The target is a tail assembly chaperone from unclassified Casjensviridae.

Target sequence: MDTPETFEIPSEPFSFNGKTVQLRGLTLAHIIFIVREHRPALEKLFDKAITGQVEASGFAVAMELAEDFGPVAGRLIACGMGKPELADQMAQLPASAQIVALEIVVRLTLKQEGGLEKADGDRHADVDPGESGNVPASLNQWLYGIRQQVSLLLAYGHREAKSYTLGMVELEAKIVLERLQRQSVGDAALTRLAISSIPNQSVDPKSTKSAAKAFDEILKRSL

Starting minibinder sequence: SEDEKIEKKIEEFLKDLDPRLLERLEKVAEKVEKGKEDFSKEEYFLFVAVAAFFAKKYGFDKKQLKKAFKIMRKLLKELKKK

Structure prediction before any mutation:
């Protein structure tokens, strides 16, 4: 029996100079911590990522961020190691090592497979981040949305949701919402059945019948 | 020449990357060269991160960055043929 509380946090090895450490995806708390120290740089990066206009803006953004991105990358990698105090050391890695470690951390942070291993390659292709209907307008709005998702998960049996990666939060919150929508439709159907079972009909049976019909149509659209 | 100096730095950068990252970088470099705007969040982040590292750690200006990405795509295509 699967429960939402028993997810394994994905990790992947990273090696440099003969040493190997485990990198994990970042939690909301990690991202908030990094944003507090590097807000202007992260806002620029986030705003341009939303627009998707890479050619015109990407090199300009890179030049504007050149001095700040090393420290930001160092923080991201250090948080992924579970040792945020090592950010300065991680910022001093060679460019190739930083990119390798950073790619791992970012990929594990955004991955939406709920901690379960991918069962088949074709199923992974069905999970498309670009098909999300909820595109945030700003970094603050994105973070607030994730806070809402963590709060939802905590309320519905995910006791360790604060330790989930951002991708796990998004996926698991979607699953909880789909379950709640299904339960809400079921409750409405039971309420209608209970109302229609009462022999004490109101003054106007025709009005009651019309309301029940309209209610049933709403339920059919919600399913 | 300047192009040869850039190419040497790019070669050394690429040699320590694993095959999956090399493939992702090739796709990113291709999109950059062709002016495509359909980057995923991961692809855009990788582009900006690599460009920022080249600017800071190699001292490339904006013109040299554009050249570096063209050279990088060429080198990645050559690695793929092996």
């Amino acid at each position: 029996m699967d429960t939402p509380e028993t997810f394994e946090i994905p990790s992947e090895p990273f090696s440099f100079n003969g040493k190997t450490v485990q990198l994990r995806g970042l939690t909301l708390a990690h991202i908030i911590f990094i944003v507090r120290e590097h807000r202007p740089a992260l806002e620029k990066l986030f705003d341009k990522a939303i627009t998707g206009q890479v050619e015109a803006s990407g090199f300009a953004v890179a030049m504007e961020l050149a001095e700040d991105f090393g420290p930001v990358a160092g923080r991201l990698i250090a948080c992924g190691m579970g040792k945020p105090e090592l950010a300065d050391q991680m910022a001093q890695l060679p460019a190739s090592a930083q990119i390798v470690a950073l790619e791992i951390v970012v990929r594990l942070t955004l991955k939406q497979e709920g901690g379960l291993e991918k069962a088949d390659g074709d199923r992974h292709a069905d999970v498309d981040p670009g098909e999300s209907g909820n595109v945030p307008a700003s970094l603050n709005q994105w973070l607030y949305g994730i806070r809402q998702q963590v709060s939802l998960l905590l309320a519905y049996g995910h006791r360790e949701a604060k330790s989930y990666t951002l991708g796990m939060v998004e996926l698991e919150a979607k699953i909880v919402l789909e379950r709640l929508q299904r339960q809400s439709v079921g409750d409405a159907a039971l309420t209608r059945l209970a109302i229609s079972s009462i022999p004490n009909q109101s003054v106007d049976p025709k009005s009651t019948k019309s309301a029940a019909k309209a209610f049933d149509e709403i339920l059919k659209r919600s399913l | 020449s300047e192009d040869e100096k850039i190419e040497k730095k790019i070669e050394e950068f690429l040699k320590d990357l694993d095959p999956r990252l090399l493939e992702r970088l090739e796709k990113v470099a291709e999109k950059v060269e062709k002016g495509k705007e359909d980057f995923s969040k991961e692809e855009y982040f990788l582009f900006v991160a690599v460009a920022a590292f080249f600017a800071k750690k190699y001292g490339f200006d904006k013109k040299q960055l554009k050249k570096a990405f063209k050279i990088m795509r060429k080198l990645l295509k050559e690695l793929k043929k092996k």

Every structure and outcome here is a computer prediction, not a laboratory measurement.

Is A49F likely to strengthen binding, given that Ala49, in the binder's third helix, touches target Phe69?

No, it is probably neutral, and the starting design remains the reference against which variants are compared. The new ring reaches target Leu45, Leu65, Phe69, Leu102 and Val106. However, binder Phe45 trades target Phe69 and Leu102 for Leu110, and binder Phe13 leaves target Ala95, so gains and losses may cancel.

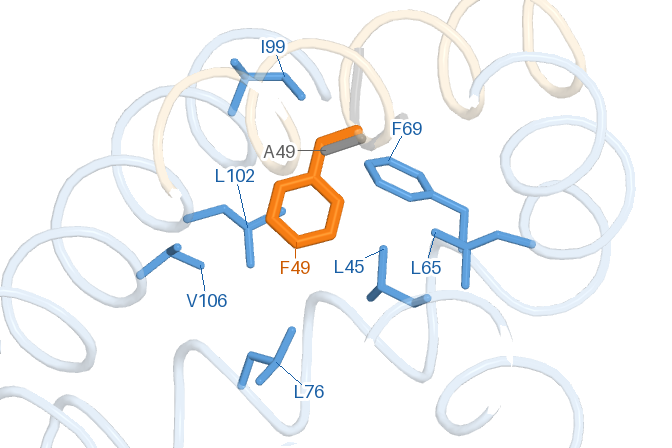
A49F is shown with the old side chain in gray, the new one in orange, and target residues including Leu45, Phe69 and Leu102 in blue. Only one of the repeated predictions is pictured each time, with dashes for its possible hydrogen bonds; the text counts only contacts that most of the models share.

How would Y44E change the binder's engagement with the target, when Tyr44 in the third helix rests against target Leu45, Lys48, Ala49 and Val54?

It is predicted to strengthen engagement, and this variant becomes the reference. Glu44 lies against target Val54 and the like-charged Glu55, while binder Phe39 and Phe47 lose target Val54 and binder Phe45 loses target Leu45. These contacts do not explain the gain.

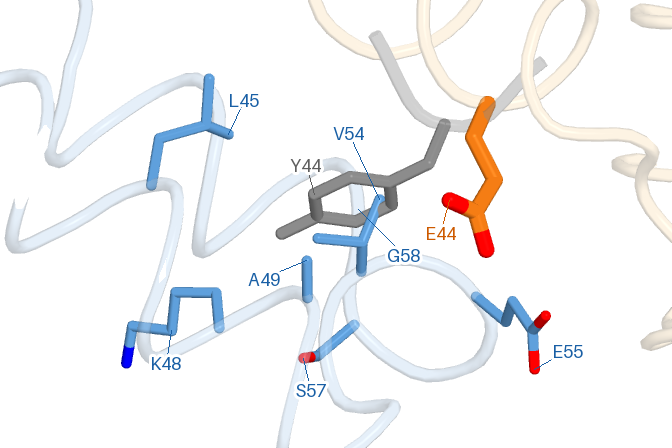
Y44E is shown with target residues including Lys48, Ala49, Val54 and Glu55.

Which direction does binding move with D16T, which replaces a first-helix aspartate that only grazes target Ser96 and Val100?

Predicted binding moves sharply downward. Thr16 forms a hydrogen bond with target Ser96, but binder Phe13 loses target Ala95, and binder Phe53 loses target Ala73 and Gln98. Threonine branches close to the backbone and is often awkward in helices, so it may disturb the surrounding packing.

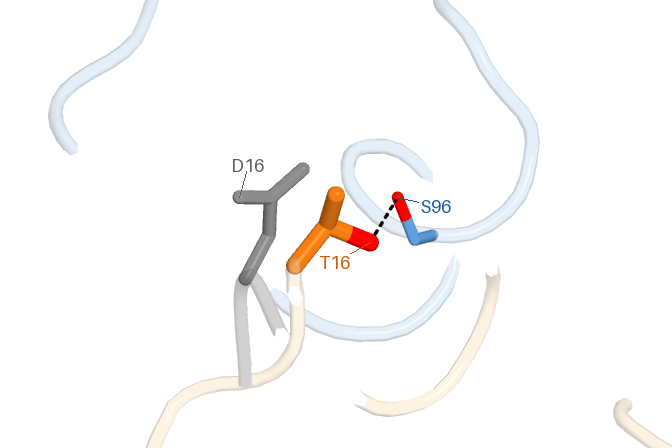
D16T is shown beside target Ser96.

Is F47Y likely to strengthen binding at a third-helix site where the binder's ring lies on target Gly58 and Phe59?

No, it probably weakens it greatly. The variant cannot be placed reliably on the target, so there are no new contacts to interpret. Tyrosine adds only a hydroxyl, which suggests that the site may lack either room or a hydrogen-bond partner for that group.

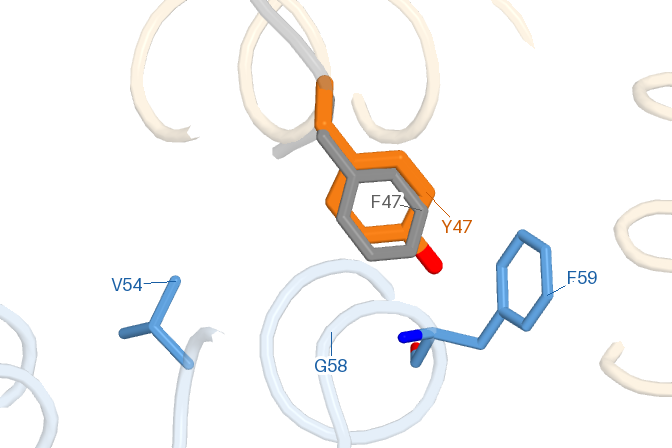
F47Y is laid onto the reference's pose beside target Val54, Gly58 and Phe59.

How would F69H change engagement, given that binder Phe69, in the fourth helix, leans on target Phe59?

It greatly weakens modelled engagement. His69 still meets target Phe59, but histidine is smaller and more polar, and probably covers that hydrophobic ring less well. Binder Glu37 also comes near the like-charged target Glu55, although like-charge pairings elsewhere disappear.

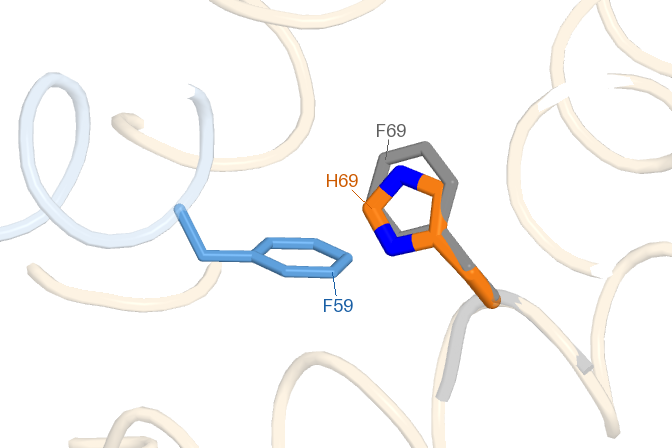
F69H is shown beside target Phe59.

Which direction does binding move with K66Y, when binder Lys66, also in the fourth helix, lies alongside target Phe59?

It moves downward in the prediction. Tyr66 keeps the contact with target Phe59 and finds no new partner, so the contacts offer no clear cause. Lysine's flexible hydrocarbon stem may simply fit beside the ring better than a rigid aromatic group does.

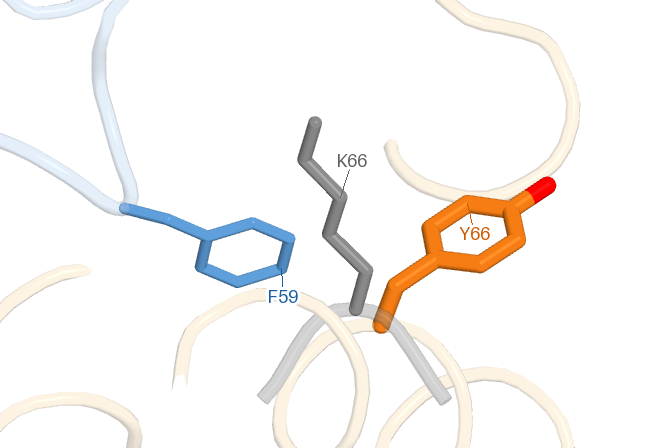
K66Y is shown next to target Phe59.

Is A49F likely to strengthen binding now that the reference carries Glu44, with binder Ala49 still touching target Phe69?

Yes, it likely does, and the mutation joins Y44E in the reference. Phe49 fills a hydrophobic pocket lined by target Leu45, Leu65, Phe69, Leu76, Leu102 and Val106. Binder Glu44 moves from target Val54 and Glu55 to Lys48 and Ala49, and binder Lys41 reaches target Ile50. The same mutation is neutral alongside Tyr44, so its value depends on position 44. Perhaps removing the bulky tyrosine lets the helix settle with the new ring better seated.

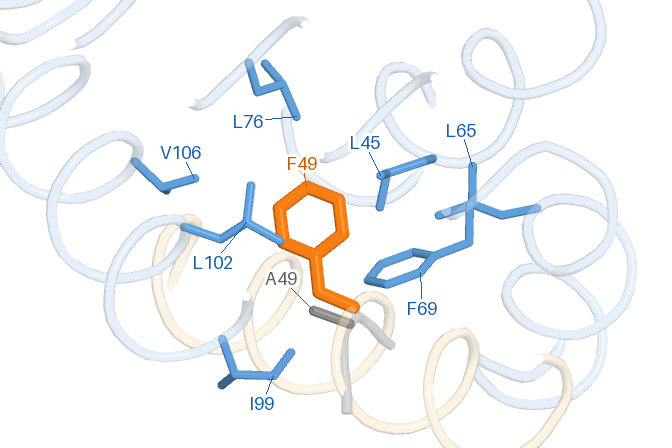
A49F is shown among target residues including Leu45, Leu65, Phe69 and Leu76.

How would K41L change engagement, when Lys41, early in the binder's third helix, touches target Ile50?

It is expected to weaken engagement severely. Leu41 meets target Ala49, Ile50 and Leu110, but farther along the helix, binder Phe45, Val48 and Ala55 lose target Phe46, Val61 and Met63, respectively. Extra hydrophobic contact at one end may come at the expense of how the whole helix sits.

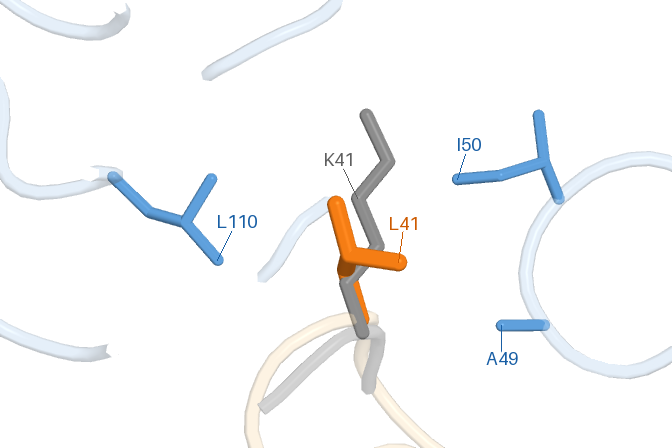
K41L is shown with target Ala49, Ile50 and Leu110.

Which direction does binding move with F53L, where the reference's third-helix Phe53 contacts target Phe69 and Ala95?

Computed binding moves upward, and the reference now carries Y44E, A49F and F53L. Leu53 keeps those partners and adds target Ile99, while binder Lys57 settles against target Ala95. A smaller, aliphatic side chain probably fits this nonpolar patch more comfortably than a broad, flat ring.

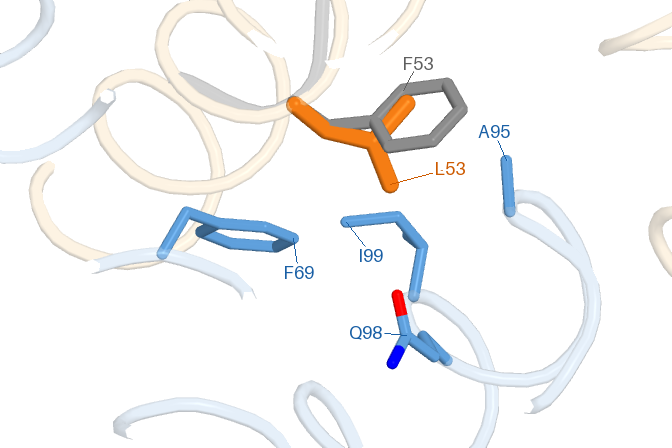
F53L is shown with target Phe69, Ala95, Gln98 and Ile99.

Is L21M likely to strengthen binding, given that Leu21 in the binder's second helix covers target Ile99, Val100 and Glu103?

No, it probably makes little difference, and the reference keeps leucine. Met21 touches the same target residues. Both side chains are hydrophobic and similar in size, so they seem to do the same job.

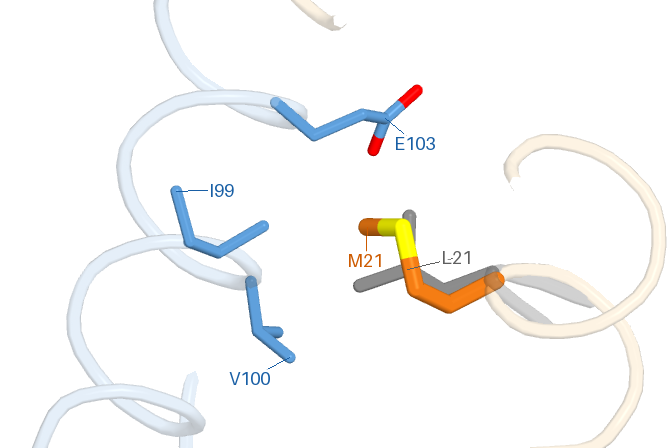
L21M is shown with target Ile99, Val100 and Glu103.

How would L65Y change engagement, when Leu65 in the binder's fourth helix sits against target Phe59 and Met63?

It weakens predicted engagement. Tyr65 retains target Phe59 but loses Met63, and binder Val32, Lys66 and Phe69 all part from target Phe59. The larger side chain probably pries open the cluster around that ring, and new contacts elsewhere do not appear to compensate.

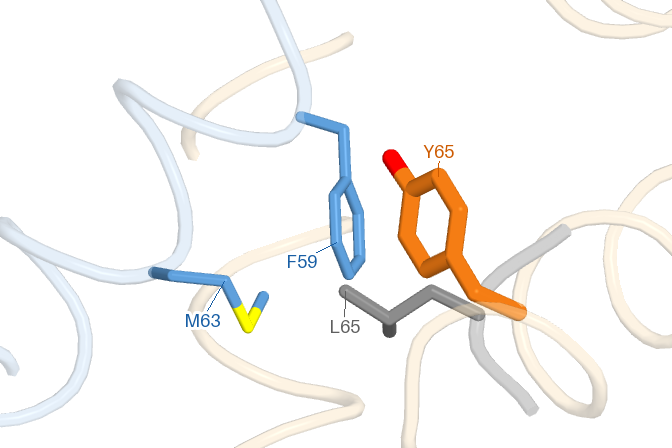
L65Y is shown beside target Phe59.

Which direction does binding move with A52R, at a third-helix alanine that faces target Ala62, Leu65 and Phe69?

It is predicted to fall steeply, and no dependable bound arrangement emerges. Judging from the reference, a long, charged arginine would have to squeeze into a tight nonpolar space, which could keep the helix from lying against the target.

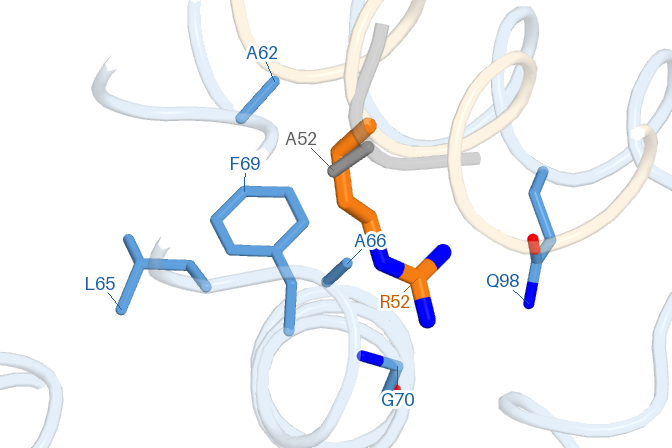
A52R is shown with target residues including Ala62, Leu65, Ala66 and Phe69.

Is F60Y likely to strengthen binding, when Phe60, in a binder loop, only brushes target Met63?

No, the effect is probably neutral, and the mutation is not kept. Tyr60 remains just as marginal to the interface, while elsewhere binder Arg20 comes against target Arg107. Out at the edge, the added hydroxyl presumably has little to gain or disturb.

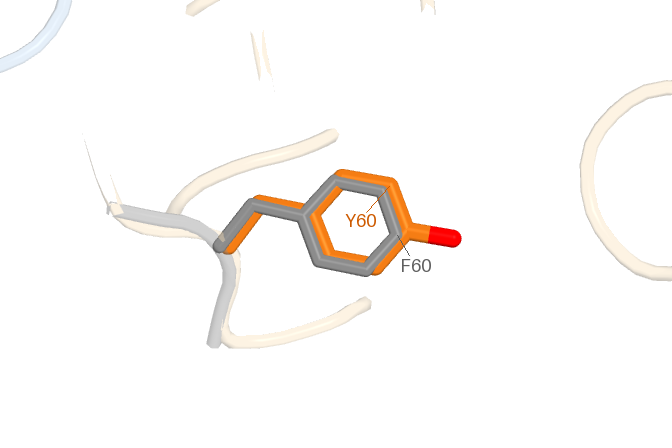
F60Y is shown with no target residue near enough to be drawn.

How would K31F change engagement, given that Lys31 in the binder's second helix has no consistent contact with the target?

It weakens computed engagement by a wide margin. Phe31 reaches target Val54 and Glu55, and further contacts appear along the binder's third helix. Yet binder Glu44 loses target Lys48 and Ala49, and binder Val48 loses target Val61. The new ring may draw the binder into a less favorable position.

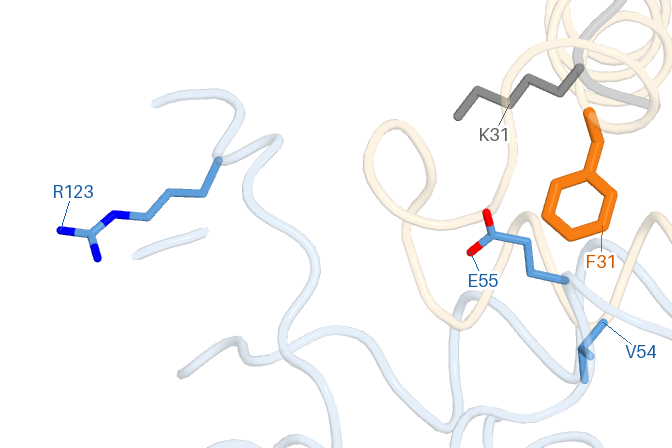
K31F is shown with target Val54, Glu55 and Arg123.

Which direction does binding move with L53V, when binder Leu53 nestles among target Phe69, Ala95 and Ile99?

Predicted binding stays about flat, so Leu53 remains in the reference. Val53 reaches the same residues, although binder Phe45 loses target Ile50. The patch appears to accept either of these branched aliphatic side chains.

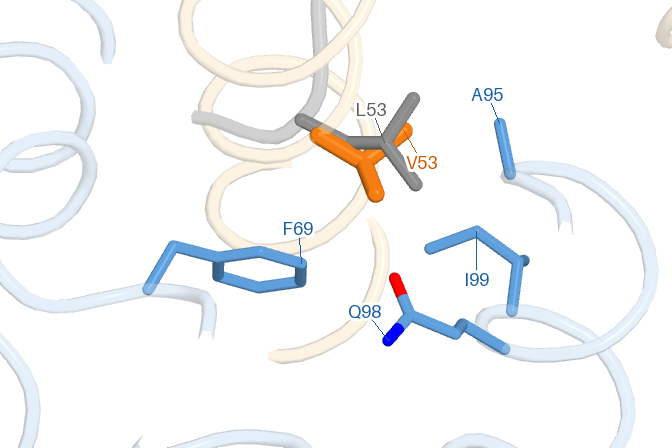
L53V is shown with target Phe69, Ala95, Gln98 and Ile99.

Is L53Y likely to strengthen binding, replacing that same leucine against target Phe69, Ala95 and Ile99?

No, it probably weakens it. Tyr53 touches target Phe69 and Ala95 but misses Ile99, and binder Phe13, Phe45 and Ala55 lose target Ala95, Ile50 and Met63, respectively. Both phenylalanine and tyrosine trail leucine here while valine matches it, suggesting that this site prefers a compact aliphatic group to an aromatic ring.

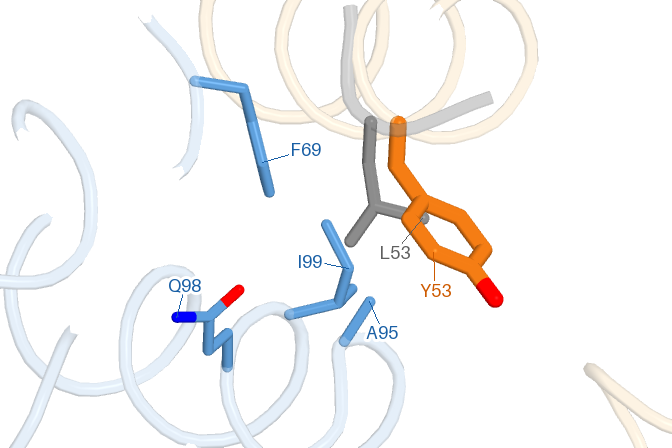
L53Y is shown with target Phe69, Ala95, Gln98 and Ile99.

The best design overall carries Y44E, A49F and F53L. It is predicted to bind far better than the starting design, and its interface is modelled with confidence.

Final sequence: SEDEKIEKKIEEFLKDLDPRLLERLEKVAEKVEKGKEDFSKEEEFLFVFVAALFAKKYGFDKKQLKKAFKIMRKLLKELKKK

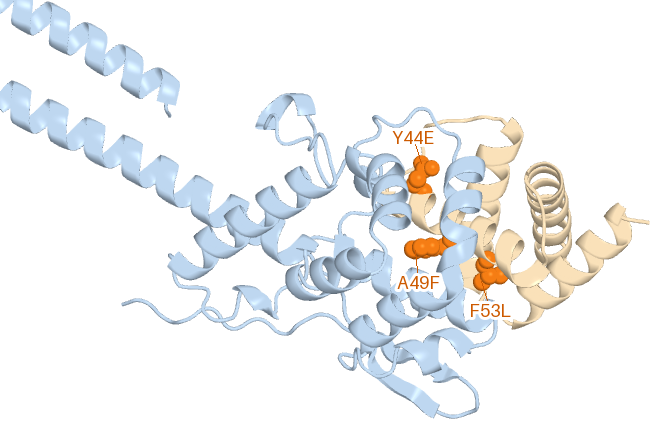
The whole final complex is shown with the target in pale blue, the binder in pale orange, and the side chains that differ from the start as orange spheres.

The predictions favor a binder whose third helix lays nonpolar side chains across the target's helices. Binder Phe49 fills the pocket around target Leu65, Phe69 and Leu102, a benefit seen with glutamate at binder position 44 but not tyrosine. Binder Phe45 and Val48 extend this surface, position 52 appears to need something small like alanine, and position 53 suits leucine or valine.

The models also favor enclosing target Phe59 with binder Val32, Phe47, Leu65 and Phe69, flanked by Lys62 and Lys66. Binder Phe13 and either leucine or methionine at position 21 cover the area around target Ile99, while binder Arg24 and Glu42 form salt bridges with target Glu103 and Lys111, respectively.

For predicted binding, the things to avoid are tyrosine or histidine at the tested sites around target Phe59, arginine at binder position 52, aromatic rings at 53, and threonine at 16. Lysine is also favored over phenylalanine at 31 and leucine at 41, where new local contacts come with losses along the binder's third helix.